# Editing a nanobody against a Kutzneria PASTA domain protein

The target is a PASTA domain-containing protein from *Kutzneria* sp., and the sequence used here may be a single domain of it.

Target sequence: MPDLVGKTVWDADNAVPFGTRLLLVDGTGAHRKVVWPGSWQVCKQDPAAGTPLTSATAVTLTVVKLEEKC

Starting nanobody: QVQLQESGGGLVQAGGSLRLSCAASGQTDNIIAMGWFRQAPGKEREFVALIILGSGRTYYADSVQGRFTISRDNAETTVYLQMNSLKPEDTAVYYCAAEVLPSPGSRETYYYWGQGTQVTVSS

Co-folded model of the target and the binder:
Amino acid sequence: MPDLVGKTVWDADNAVPFGTRLLLVDGTGAHRKVVWPGSWQVCKQDPAAGTPLTSATAVTLTVVKLEEKC
Amino acid sequence: QVQLQESGGGLVQAGGSLRLSCAASGQTDNIIAMGWFRQAPGKEREFVALIILGSGRTYYADSVQGRFTISRDNAETTVYLQMNSLKPEDTAVYYCAAEVLPSPGSRETYYYWGQGTQVTVSS
């Protein structure tokens, strides 16, 4: 599992293997729709960096807009 | 600058199908995602589908999952929305949209929108 914290969703999407399920969660709790991958940054990831990925592993990214703080 | 042109809208009976097209022109090399939004009269614009152009990963609103498919041309300048099993509640103006990242590592992006194409689903 790569280290994605601090990357945009665009960069994070390019870093995960093809076919990996990628789930995006609004880290502010406002339940905003996370759409545009270049406008959101990663605050937390699950699984943690260095965790082995299998074809069944879902990656969850907790994200905020670029102007927001984690 | 990017220009987006939608086509393929029209009138269709419930249960029918339509295919929308969005052609991008201008400075298209830096587009990172393209997608579709829709707006019914008196409602806010809502997300429908997105394709991330690097990975090809697709995302859908729950209301269209399994019925709509977003895809792209191999030339990377045109995206499509195949709409199957259409319902009257799918009636809206459908907008193509694009996100541009002007350089790698930039933390600013720009958004471009088409003019919209009307989709009307009759019962």

The target site includes a helix bearing Val9, Trp10 and Asp13, the strand residues Leu22 and Leu24, and a loop presenting Val35, Trp36, Pro37, Gly38 and Ser39. Numbering runs sequentially along each chain, without an antibody scheme.

All structures and outcomes come from comparing computed models, and none is measured. Each design is made from the best one so far, called the reference.

## A33I and L53Y

With A33I and L53Y, the complex is predicted to be far looser than with the starting nanobody. In the binder's CDR1, Ala33 rests against target Trp36 and Pro37, while Leu53 in CDR2 has no consistent partner. The edited binder cannot be placed reliably. Isoleucine may crowd the target loop, though the tyrosine could also be responsible.

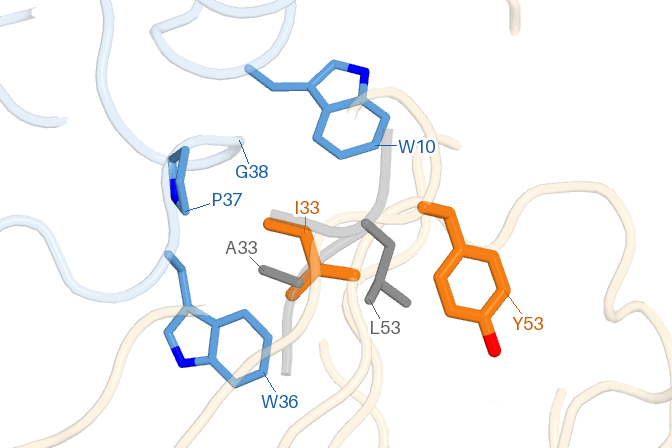
A33I and L53Y near target Trp10, Trp36 and Pro37, with old side chains gray, new ones orange and target residues blue. Each close-up shows one of several predicted models, with close polar atoms joined by dashes; a bond that most other predictions lack is treated as absent in the text.

## I52Y and Y111H

The I52Y and Y111H edits help predicted binding, and this design becomes the reference. In CDR2, Tyr52 keeps isoleucine's contacts with target Asp13 and Pro37 but trades Trp10 for Val9. Its longer, aromatic side chain may better fill the space between helix and loop.

In CDR3, His111 still meets target Trp36, although both it and binder Thr109 now lack hydrogen bonds to target Ser39. New ones link the binder's Tyr60 backbone to target Lys33, and binder Arg107 to the target's Gly6 backbone.

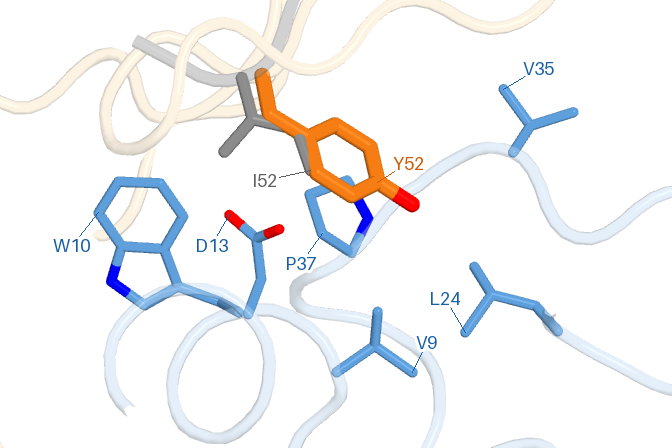
I52Y among target Val9, Trp10, Asp13 and Pro37.

## R57L and H111I

R57L with H111I seems to hurt modeled binding badly. Arg57 in CDR2 forms a salt bridge with target Asp13, hydrogen-bonds to the backbones of Asp13 and Thr20, and lies against Leu22. Leucine can supply none of those polar interactions, while H111I removes a ring from beside target Trp36. No dependable pose emerges, and either loss could matter.

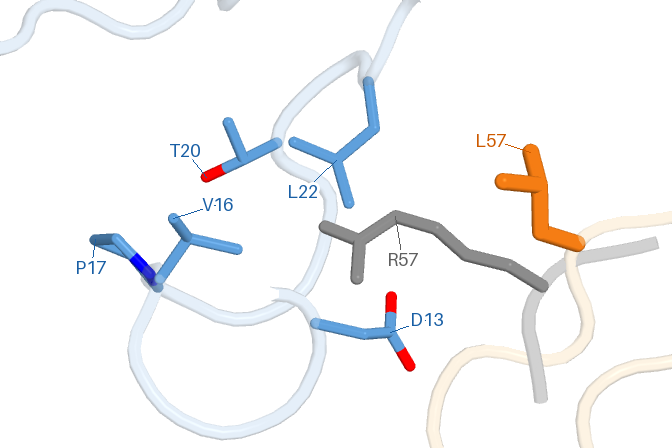
R57L beside target Asp13, Thr20 and Leu22.

## I32Y and R57D

Modeling suggests that with I32Y and R57D, the binder loses much of its affinity. Ile32 in CDR1 normally touches target Trp10 and Pro37, where tyrosine may be too bulky. Aspartate at binder position 57 would bring a negative charge toward the target's negative Asp13. Both explanations are inferences, since the variant's placement is uncertain.

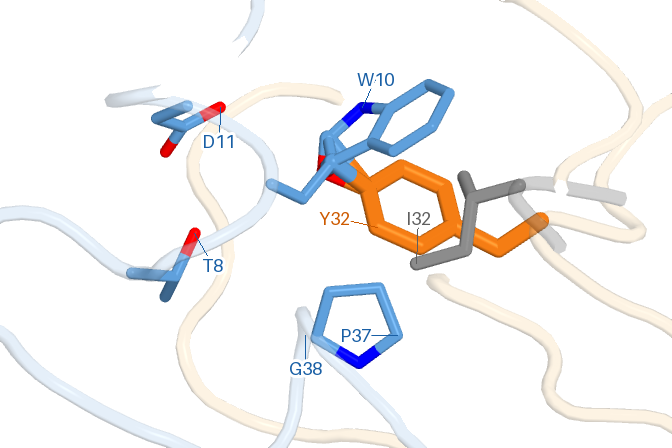
I32Y near target Trp10 and Pro37.

## A33W and Y59V

A binder bearing A33W and Y59V is expected to form a much looser complex than the reference. Tryptophan puts a large double ring where a methyl group meets target Trp36 and Pro37, and valine replaces a CDR2 tyrosine that leans on target Leu24. The model finds no convincing arrangement, with crowding at position 33 again a plausible cause.

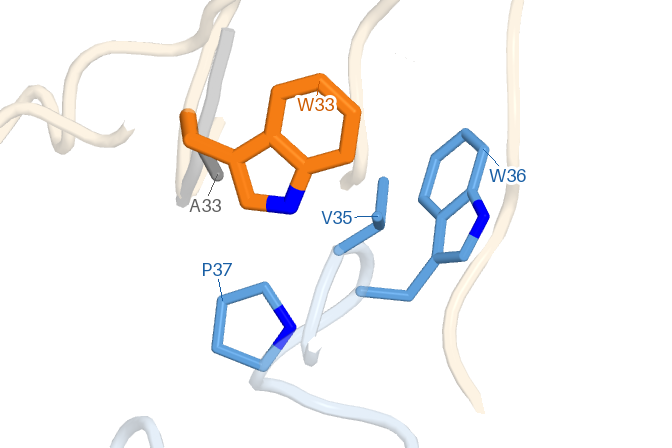
A33W beside target Val35, Trp36 and Pro37.

## S55N and R57Y

The S55N and R57Y edits sharply weaken predicted binding. Both alter CDR2 partners of target Asp13: Ser55 supplies a hydrogen bond and Arg57 a salt bridge. Asparagine has a different reach and tyrosine lacks the positive charge, so the pair may suit that carboxylate poorly. There is no reliable structure to confirm this.

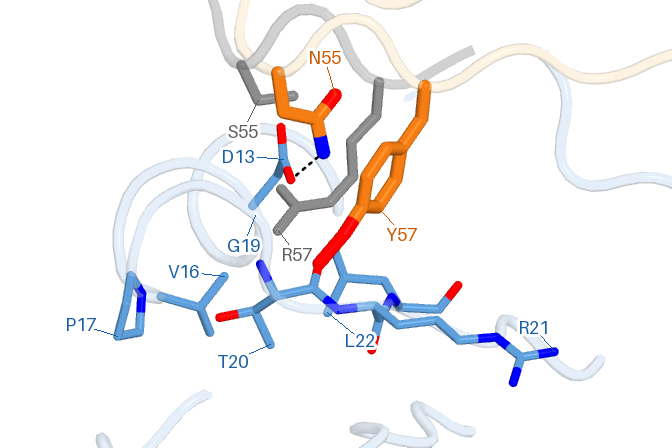
S55N and R57Y around target Asp13, Thr20 and Leu22.

## Y52I and Y110E

Y52I with Y110E appears to hurt computed binding. Binder Ile52 returns from target Val9 to Trp10, and position 110 in CDR3 has no lasting contact before or after. Binder Arg57 gains packing against target Asp13 and Val16, but binder Arg107 lets go of Gly6, Gln41 and Leu66. Losing Tyr52 is the likelier cause, since it touches the target directly.

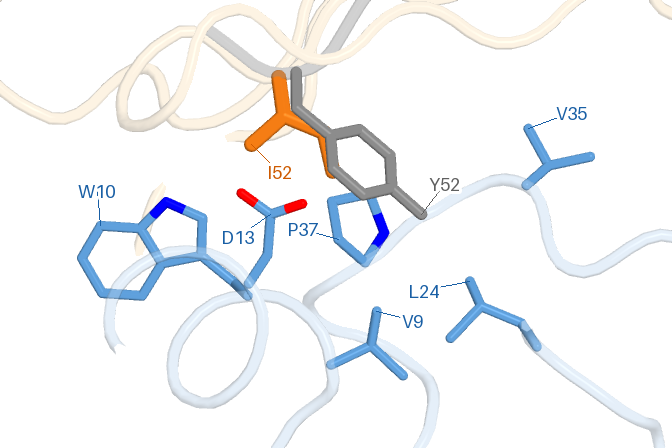
Y52I among target Val9, Trp10, Asp13 and Pro37.

## V100A and P102V

Modeling suggests that after V100A and P102V, the binder retains about the same affinity. Neither CDR3 position steadily engages the target in either form, which may explain the tolerance. Binder Arg107 loses its contact with target Leu66 at no evident cost. The edits are not carried forward.

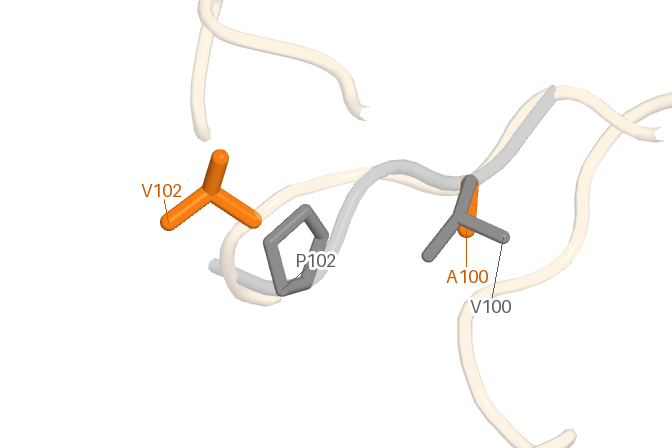
V100A and P102V, with no target residue near enough to draw.

## S55V and E99N

With S55V and E99N, the modeled complex is likely far looser than the reference. Valine lacks the hydroxyl that binder Ser55 offers target Asp13. Glu99 in CDR3 lies against target Trp36 and Gly38 and hydrogen-bonds to Ser39 and the Gly38 backbone. The shorter, neutral asparagine may not reach them, although this variant has no trustworthy pose to inspect.

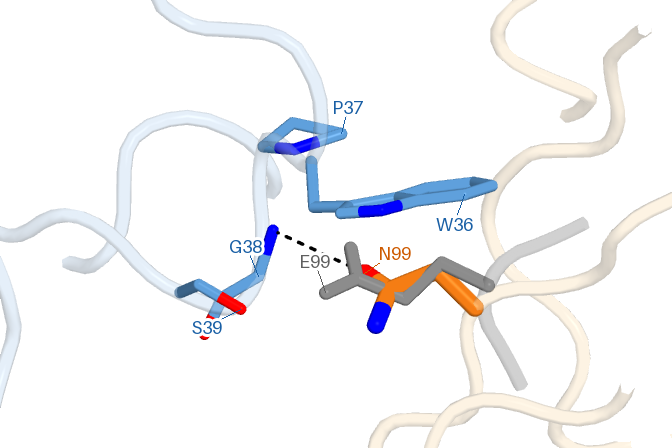
E99N beside target Trp36, Gly38 and Ser39.

## Y59G and P102V

The Y59G and P102V edits improve predicted binding, and both enter the reference. Binder Gly59 gives up tyrosine's contact with target Leu24, and Val102 gains no steady partner, so the contacts do not explain the improvement. P102V was part of a neutral pair earlier, which tentatively points to the glycine, perhaps through added freedom in CDR2.

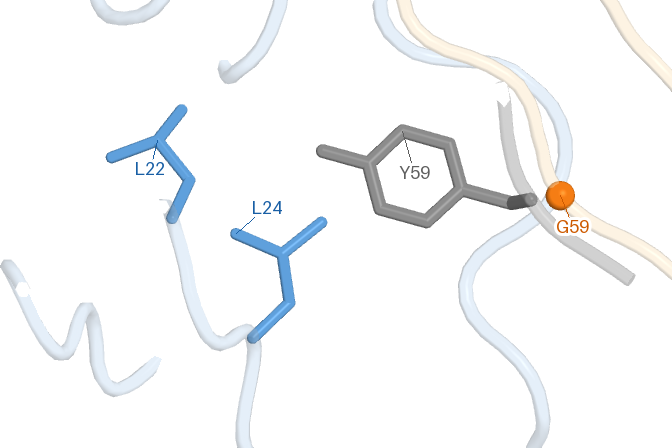
Y59G near target Leu22 and Leu24.

## L53S and Y110E

L53S with Y110E seems to help modeled binding, and this design becomes the reference. Binder Leu53 only grazes target Trp10, whereas the smaller serine settles against it, possibly allowing a closer fit. Binder Glu110 still has no regular partner, and Arg107 loses its hydrogen bond to target Gln41. Neither edit can be credited alone.

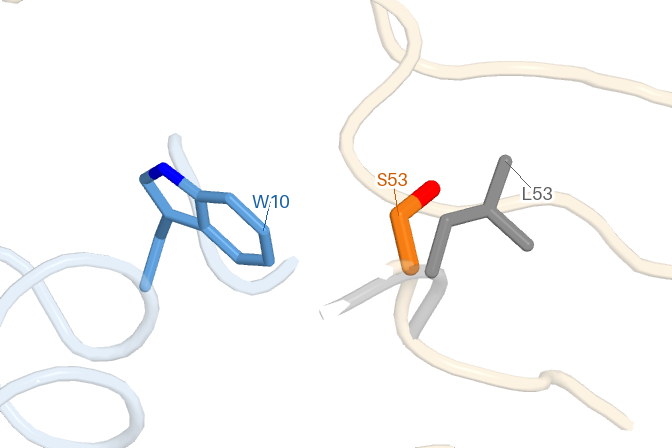
L53S beside target Trp10.

## Y52I and H111Y

Modeling indicates that with Y52I and H111Y, the binder loses affinity. Binder Ile52 touches target Trp10 and Pro37 but lacks tyrosine's contacts with Val9 and Asp13. Either ring at binder position 111 meets target Trp36, so the contacts suggest that the loss comes from position 52.

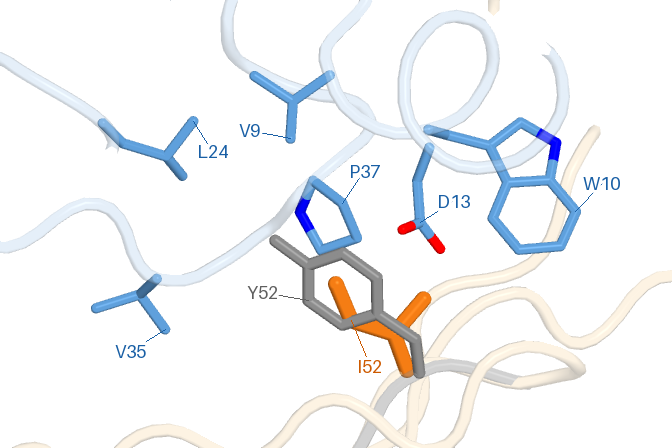
Y52I with target Val9, Trp10, Asp13 and Pro37.

## I32W and A33F

The complex carrying I32W and A33F is predicted to be far looser than the reference. These neighboring CDR1 positions face target rings, with Ile32 against Trp10 and Ala33 against Trp36 and Pro37. Aromatic side chains can pack well on such surfaces, but they need room. No credible pose is found, suggesting that room is lacking.

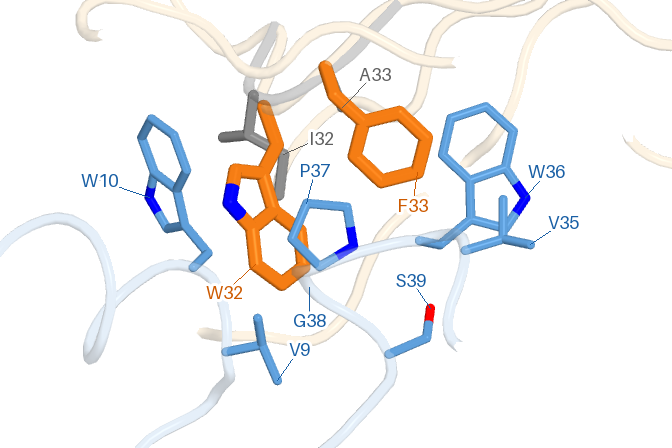
I32W and A33F overlaid on the reference pose, near target Trp10, Trp36 and Pro37.

## A33V and E99F

The A33V and E99F edits severely hurt computed binding. Phenylalanine cannot reproduce binder Glu99's hydrogen bonds to target Gly38 and Ser39, and valine adds bulk beside Trp36 and Pro37 on the same loop. The binder's placement becomes uncertain, and whether valine alone would fit remains unknown.

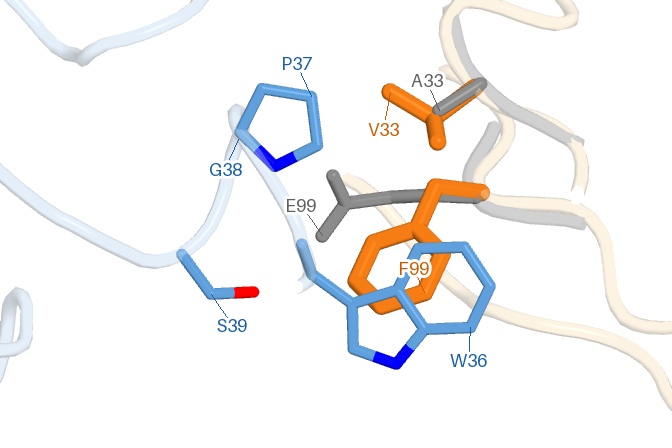
A33V and E99F overlaid on the reference pose, beside target Trp36, Pro37, Gly38 and Ser39.

## Y52I and G59Y

Y52I with G59Y seems to weaken predicted binding greatly. Binder Ile52 again swaps target Val9 for Trp10, while Tyr59 recovers its contact with target Leu24. The contacts alone do not account for so large a drop, but its direction agrees with the earlier designs favoring Tyr52 and Gly59.

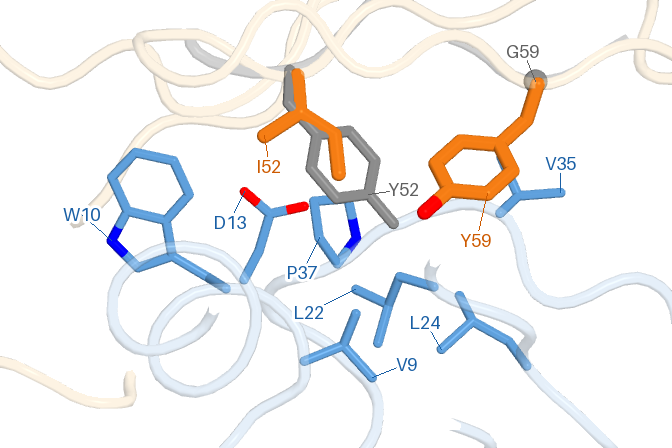
Y52I and G59Y near target Val9, Trp10 and Leu24.

## S55H and E99S

Modeling suggests that S55H and E99S cost the binder a great deal of affinity. Binder His55 touches target Asp13 and Phe18, but its hydrogen bond goes to the Asp13 backbone instead of the side chain. Binder Ser99 still reaches target Trp36 while losing Gly38 and Ser39. The added packing apparently cannot replace those polar interactions.

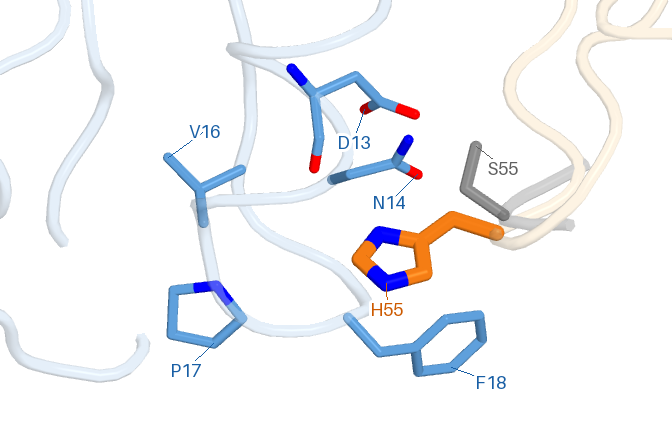
S55H beside target Asp13 and Phe18.

## The resulting nanobody

The best design is the one made with L53S and Y110E, which also carries I52Y, Y111H, Y59G and P102V. It is predicted to bind far better than the starting nanobody, with a confidently modeled interface.

Final sequence: QVQLQESGGGLVQAGGSLRLSCAASGQTDNIIAMGWFRQAPGKEREFVALIYSGSGRTGYADSVQGRFTISRDNAETTVYLQMNSLKPEDTAVYYCAAEVLVSPGSRETEHYWGQGTQVTVSS

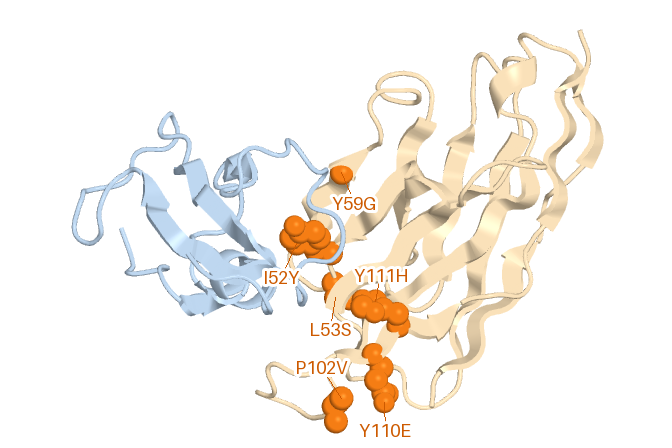
The final complex, with the target pale blue, the binder pale orange and side chains that differ from the start as orange spheres.

## What this target wants from a binder

The predictions favor a close fit around target Trp36, supplied by binder Ala33, Phe37, Leu50, Ala97, Glu99 and His111. Nearby, framework Phe47 covers target Lys33 and Val35, and framework Asp62 forms a salt bridge with Lys33. At the target helix, the favored binder places Tyr52 against Val9 and Asp13, with Ile32 and a small Ser53 against Trp10.

They also favor keeping two polar anchors: the binder's Ser55 hydroxyl and positive Arg57 at target Asp13, and its long, acidic Glu99 at target Gly38 and Ser39. Binder position 59 does well as glycine, while positions 100, 102 and 110 make no steady contact and appear tolerant of change.

Because the edits come in pairs, each single-position preference is an inference. With that caveat, the models argue against enlarging binder positions 32 and 33, returning position 52 to isoleucine, or giving up the polar chemistry of Ser55, Arg57 and Glu99.